Side-chain chemistry at a nanobody interface with a PilZ domain-containing protein

A surface that places aromatic rings beside acidic side chains poses a double problem: a binder must cover the nonpolar groups while leaving the carboxylates either hydrated or paired. The site considered here, on a PilZ domain-containing protein from Alphaproteobacteria, spreads this mixture across strands and loops. The binder is a nanobody (VHH). All structures and binding effects described come from calculation, not from experiment.

Target sequence: MVSEGVRTVLSSMRKHNRRTMVQPAVLGIGSFDFECTAYDVSLGGIRIKADLPVERNASVYVQMRHRLRQNAKVVWAADGFMGLRFIDPPEKVKMGLGSLSNGLN

Starting nanobody: QWQLVESGGGLVQAGGSLRLSCTASGFTFSDLPLGWYRQTAGNEREWVAWIFDDGSTKYADSVKGRFTISRDNAKNTVYLQMNSLKPEDTAVYYCAAAAKNEVTGIFKMYWGQGTPVTVSS

The predicted pose of the binder on its target:
Amino acid sequence: MVSEGVRTVLSSMRKHNRRTMVQPAVLGIGSFDFECTAYDVSLGGIRIKADLPVERNASVYVQMRHRLRQNAKVVWAADGFMGLRFIDPPEKVKMGLGSLSNGLN
Amino acid sequence: QWQLVESGGGLVQAGGSLRLSCTASGFTFSDLPLGWYRQTAGNEREWVAWIFDDGSTKYADSVKGRFTISRDNAKNTVYLQMNSLKPEDTAVYYCAAAAKNEVTGIFKMYWGQGTPVTVSS
Repeated sequence: MVSEGVRTVLSSMRKHNRRTMVQPAVLGIGSFDFECTAYDVSLGGIRIKADLPVERNASVYVQMRHRLRQNAKVVWAADGFMGLRFIDPPEKVKMGLGSLSNGLN
Repeated sequence: QWQLVESGGGLVQAGGSLRLSCTASGFTFSDLPLGWYRQTAGNEREWVAWIFDDGSTKYADSVKGRFTISRDNAKNTVYLQMNSLKPEDTAVYYCAAAAKNEVTGIFKMYWGQGTPVTVSS
């Protein structure tokens, strides 16, 4: 029973589909807002081009087109990119992504 | 009309030292976050060191203990002291400043032209 429930949770975490795009975004780190560019998005996370002095697991937010800010954690940073995991519920993520969330599950 | 000009790059033997300088014209550094970045062939630019308006600093793990960023606001200049240089430090080094758009409050990165550093073995 535990393995089925665990498998289901892990599958859900790994199976968010993604949309590839190139969109301007704002990355919030502490009290600073920086221009950046988003390249891939899912309901679980976002990949951005921003090479800033952040540590893994740092708390940040991302904002697209003046929509709601989406709280996230830095999962990785390499080659001028960052992978962020959203910590907001999917409904809030959809509001922050707007039409970019069409077709995402 | 912002301009950033780096200098101090060159060829140096492994284990050697270099000091990079970056001077700004058209604005004042004293209240801006400043950084040094580097770019190797075929790769994206990566941050190396940052100094913030309160004097606090951050370093990439690959350079901690070897590189020191500092600023001299009277000379409108930021420095990168690079000690114990390794061949993997070979790159074009860029000065960066984060400046705020006064209307939006959003910071944008501004870059110099770069100064090449080659570390031979």

Residues are numbered sequentially along each chain, without an antibody scheme. In the starting CDR3, F107 lies against target F32 and F34 and forms backbone hydrogen bonds with target D33 and E35, all strand residues. Binder I106 covers target V26, D33, F34 and E35, while binder K108 meets E35. In the target's loops, D51 contacts binder Y37, L52 contacts binder M109, P53 contacts binder W47, W50 and K58, and D79 contacts binder E44. Each trial mutates the baseline, meaning the best nanobody so far, and is compared with it.

Trial 1 introduces P33L in CDR1, and computed binding goes up sharply. The proline only grazes target F32, whereas leucine packs against the ring, probably burying more nonpolar surface. The gain comes despite the loss of the hydrogen bond from binder K58 to the target P53 backbone. P33L joins the baseline.

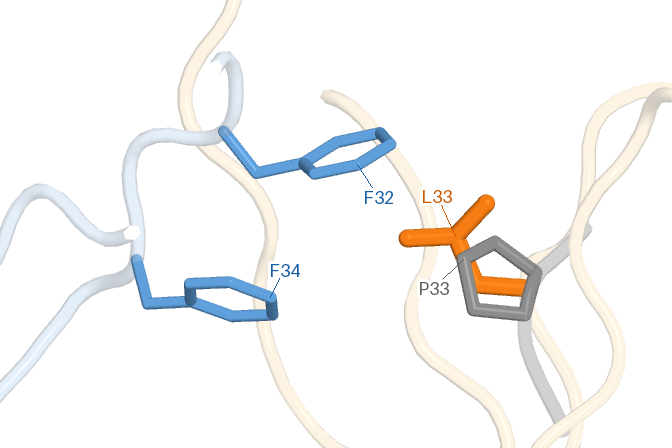
P33L is shown with the old side chain in gray, the new one in orange, and target F32 and F34 in blue. Dashes in these pictures mark polar contacts in a single prediction; the text goes by what most predictions agree on, which may be fewer bonds.

Trial 2 combines I106M and M109L in CDR3, and predicted binding is much weaker. In the baseline, I106 rests on target D33, F34 and E35, and M109 on target L52. The variant cannot be placed reliably on the target. Both mutations preserve nonpolar character, which suggests that shape matters at one or both positions.

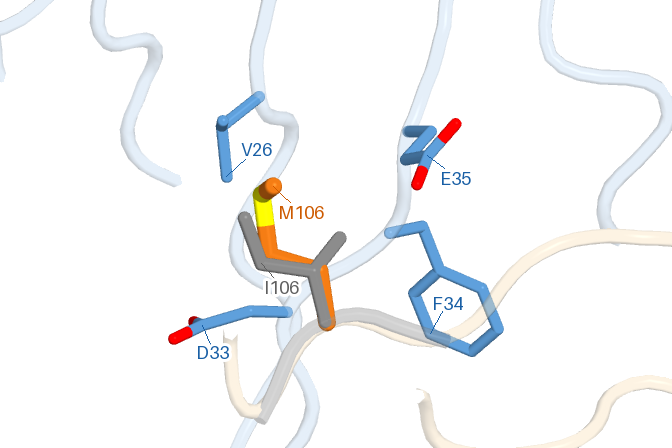
I106M is shown with target V26, D33, F34 and E35.

Trial 3, L33F with K108L, is disfavored by the calculation. The new ring at 33 reaches target F34 as well as F32, and leucine at 108 still touches target E35. Wider contact is therefore not enough. The ring may fit awkwardly, or removing a positive charge beside E35 may be costly.

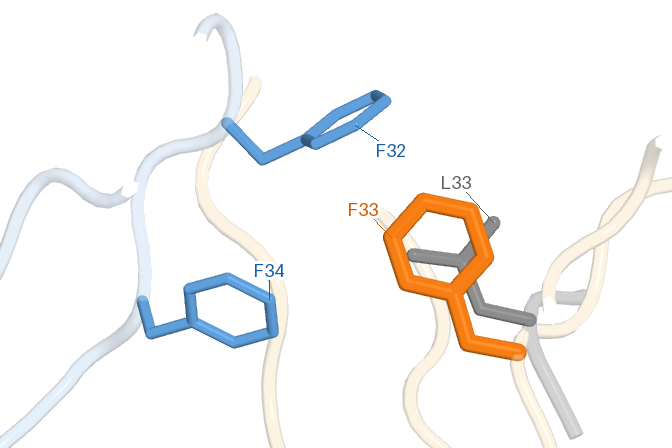
L33F is shown with target F32 and F34.

In trial 4, F52V in CDR2 and F107P in CDR3 make the nanobody far less likely to bind, by the model. Both original rings contact target F32, and no dependable complex emerges without them. Valine has less reach, and proline lacks the amide hydrogen used in strand pairing, so either could be responsible.

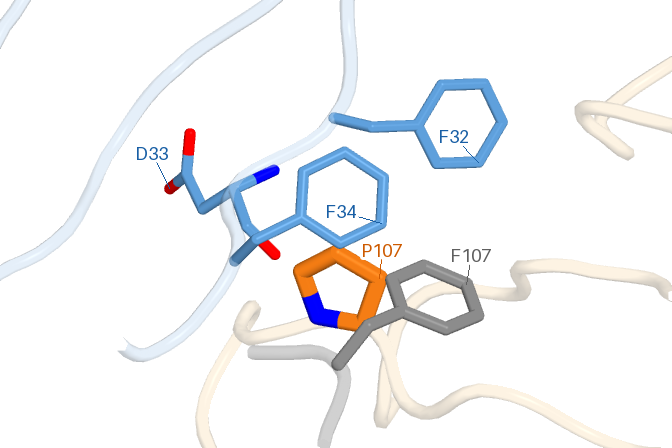
F107P is shown with target F32, D33 and F34.

Trial 5 makes the single mutation M109N, and computed binding goes down. Methionine sits against target L52, while asparagine only brushes target F34, D51 and L52. A shorter, polar side chain is presumably a poorer partner for the leucine, and M109 stays.

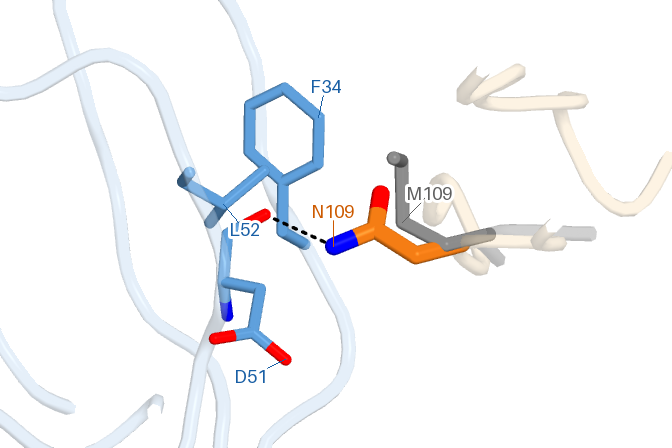
M109N is shown with target F34, D51 and L52.

Trial 6 pairs W50E in CDR2 with F107M and underperforms badly in silico. It removes the indole that covers target P53 and the ring that contacts target F32 and F34, leaving the binding geometry uncertain. A new carboxylate near an acidic surface is a plausible liability, although its effect is not isolated.

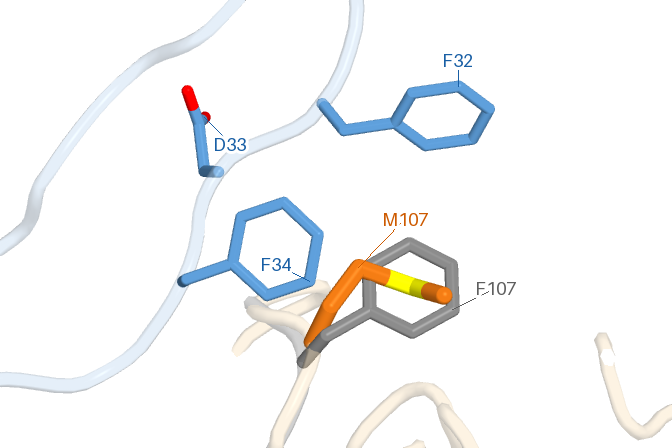
F107M is shown with target F32, D33 and F34.

With L33I and F107L in trial 7, predicted binding is weaker. Isoleucine still meets target F32, and leucine at 107 keeps both the contacts with target F32 and F34 and the backbone hydrogen bonds. The contacts do not explain the decline. The baseline still carries only P33L.

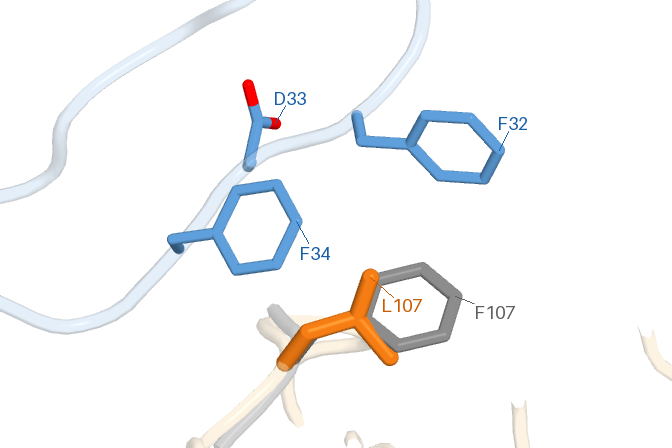
F107L is shown with target F32, D33 and F34.

Trial 8 introduces F52I and K108R, and the calculation favors the pair. Isoleucine maintains the contact with target F32. Arginine lies against target E35 as lysine does but adds a salt bridge, and another appears between binder K58 and target E55. Better charge pairing is a likely contributor, though this trial cannot apportion the gain. Both mutations are carried forward.

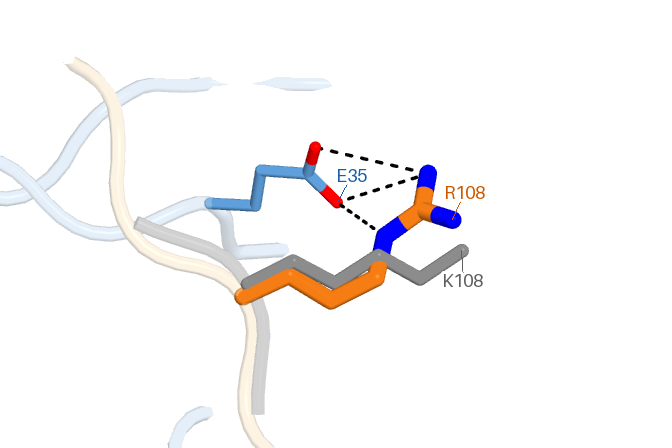
K108R is shown with target E35.

In trial 9, L33F and F107N send computed binding steeply down. In the baseline, both positions contact target F32 and F34, but the variant has no trustworthy bound arrangement. A bulkier residue at 33 and a short, polar one at 107 could each disturb the covering of these rings.

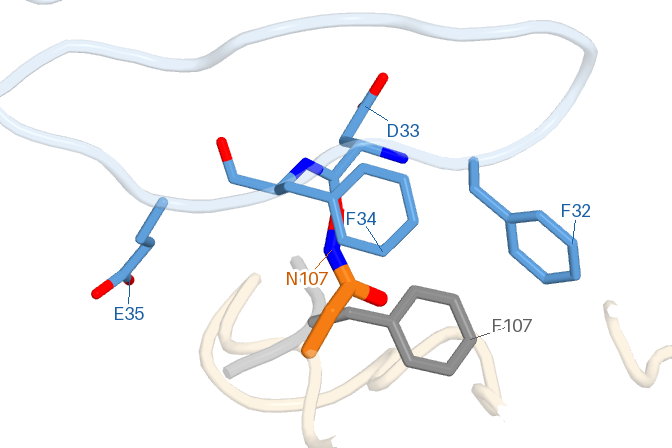
F107N is shown with target F32, D33, F34 and E35.

Trial 10 tests R108A alone, which underperforms in silico. Alanine still touches target E35 but cannot form the salt bridge. This supports the inference that the charge pair is useful beyond simple contact, and the baseline keeps R108.

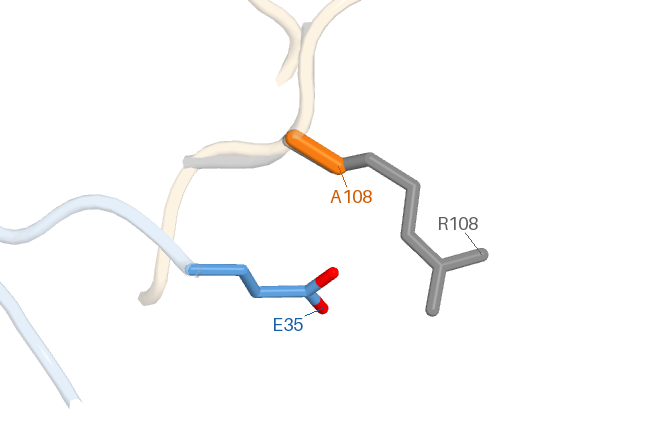
R108A is shown with target E35.

Trial 11 combines I52Y and F107R, and predicted binding is stronger. Tyrosine takes over the contact with target F32. Arginine no longer packs against target D33, but it keeps the contacts with F32 and F34 and the backbone hydrogen bonds to D33 and E35. Elsewhere, binder W50 gains target L52, and binder A98 gains target F34. Arginine can lie along aromatic rings while bringing positive charge to an acidic region, which may suit this strand, but the tyrosine could also account for the gain. Both mutations enter the baseline.

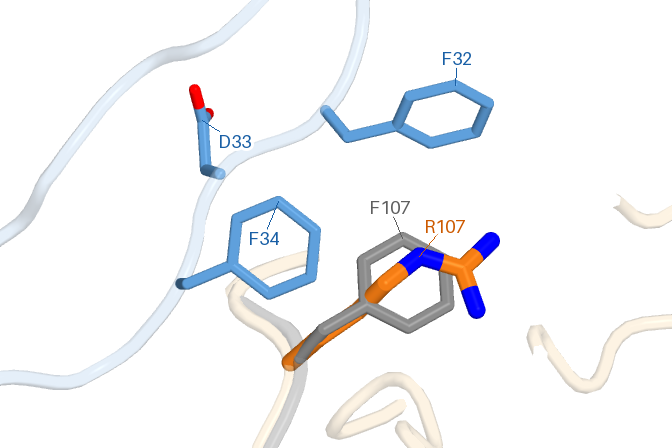
F107R is shown with target F32, D33 and F34.

Trial 12, Y52A with R108F, is strongly disfavored by the calculation. Alanine gives up target F32 and finds no lasting partner, while phenylalanine touches target E35 without a salt bridge. Binder W50 also loses target L52. The large decline may reflect losing packing and charge pairing together.

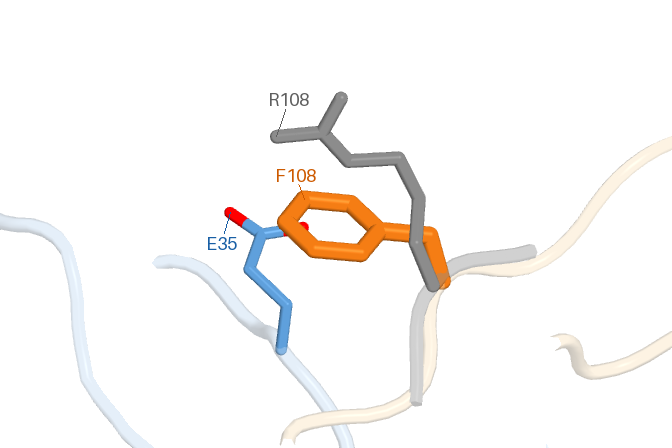
R108F is shown with target E35.

In trial 13, R107W alone makes predicted binding much weaker. Tryptophan retains the backbone hydrogen bonds and the contacts with target F32 and F34, and it adds packing against D33. However, binder W50 loses target L52 and binder A98 loses target F34. The bulky indole may shift the neighboring interface, and the missing positive charge may also matter.

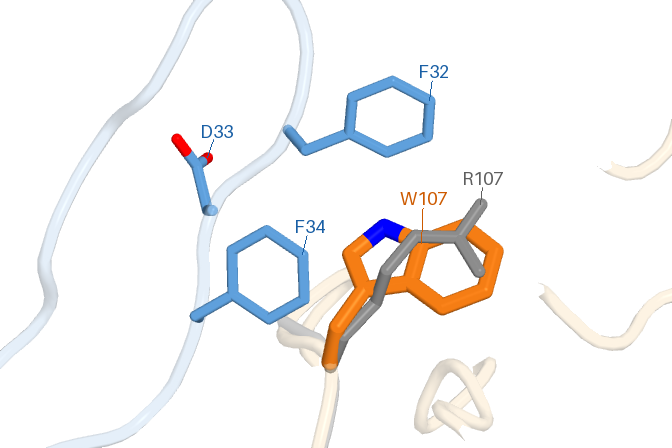
R107W is shown with target F32, D33 and F34.

Trial 14 applies L33F by itself, and computed binding falls markedly. Phenylalanine contacts target F32 and F34 just as leucine does, but binder R107 loses F32 and binder W50 loses target L52. The larger ring appears to displace its neighbors, which is consistent with both earlier trials containing L33F.

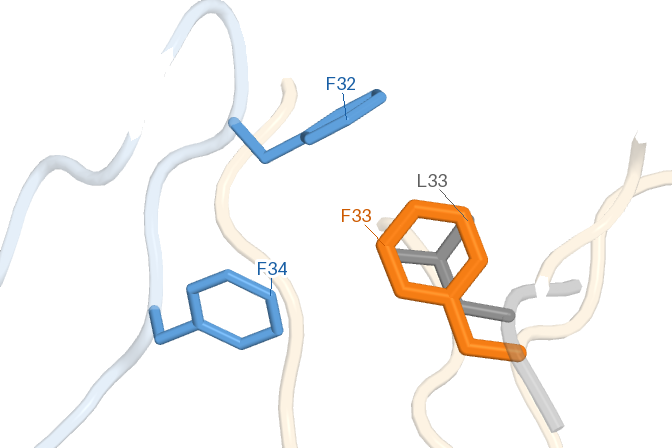
L33F is shown beside target F32 and F34.

Trial 15 places Y52F and D53F in CDR2, leaving the nanobody less likely to bind, by the model. Position 52 keeps target F32, and the new ring at 53 packs against that same residue, which the aspartate hardly reaches. Binder W50 again loses target L52. Extra contact at F32 may come at the expense of fit elsewhere, or the tyrosine hydroxyl may be useful.

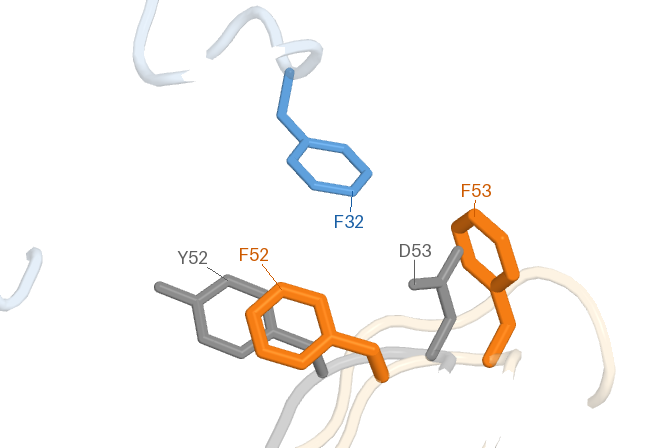
Y52F and D53F are shown with target F32.

Trial 16 combines L33V and M109Y and underperforms by a wide margin in silico. In the baseline, L33 covers target F32 and F34, while M109 now only skims target D51 and L52. The calculation settles on no reliable complex for the variant. Valine may be too short or tyrosine too large, and neither is kept.

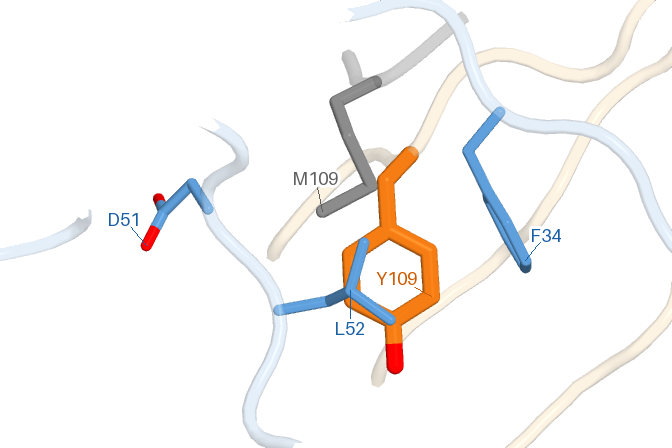
M109Y is shown with target F34, D51 and L52.

The best design overall is the one from trial 11, which differs from the start by P33L, F52Y, F107R and K108R. Its predicted binding is much stronger than that of the starting nanobody, and its interface is modelled with confidence.

Final nanobody: QWQLVESGGGLVQAGGSLRLSCTASGFTFSDLLLGWYRQTAGNEREWVAWIYDDGSTKYADSVKGRFTISRDNAKNTVYLQMNSLKPEDTAVYYCAAAAKNEVTGIRRMYWGQGTPVTVSS

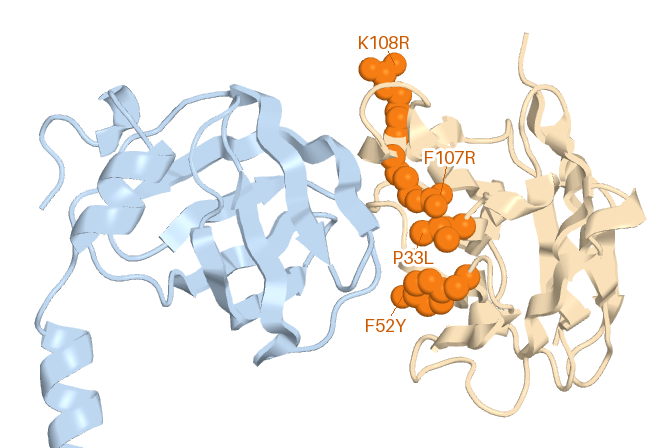
The final complex is shown with the target in pale blue, the binder in pale orange, and the side chains that differ from the start as orange spheres.

The predictions favor a binder that surrounds target F32 and F34 while pairing its backbone with target D33 and E35. Leucine at binder position 33 has the clearest support, outperforming both proline and phenylalanine in single mutations. Tyrosine at 52 and arginine at 107 are favored as a pair, and that arginine is strongly preferred to tryptophan. At 108, the calculation favors arginine, which forms a salt bridge with target E35.

The rest of the modelled interface relies on retained residues. Binder I106 lies along the strand, A98 meets target F34, and W47 and W50 cover target P53. Binder Y37 and W111 meet target D51, with Y37 bonding to its backbone, and binder E44 meets target D79. Methionine remains preferable to asparagine at 109, where it is tested alone, although its contact in the final design is light.

The predictions argue against large rings at 33, tryptophan at 107 and loss of the charge at 108. With less certainty, because the mutations come in pairs, they also disfavor small residues at 52, proline or asparagine at 107, and glutamate at 50. Added aromatic contact is no guarantee of stronger computed binding, particularly when it coincides with binder W50 losing its contact with target L52.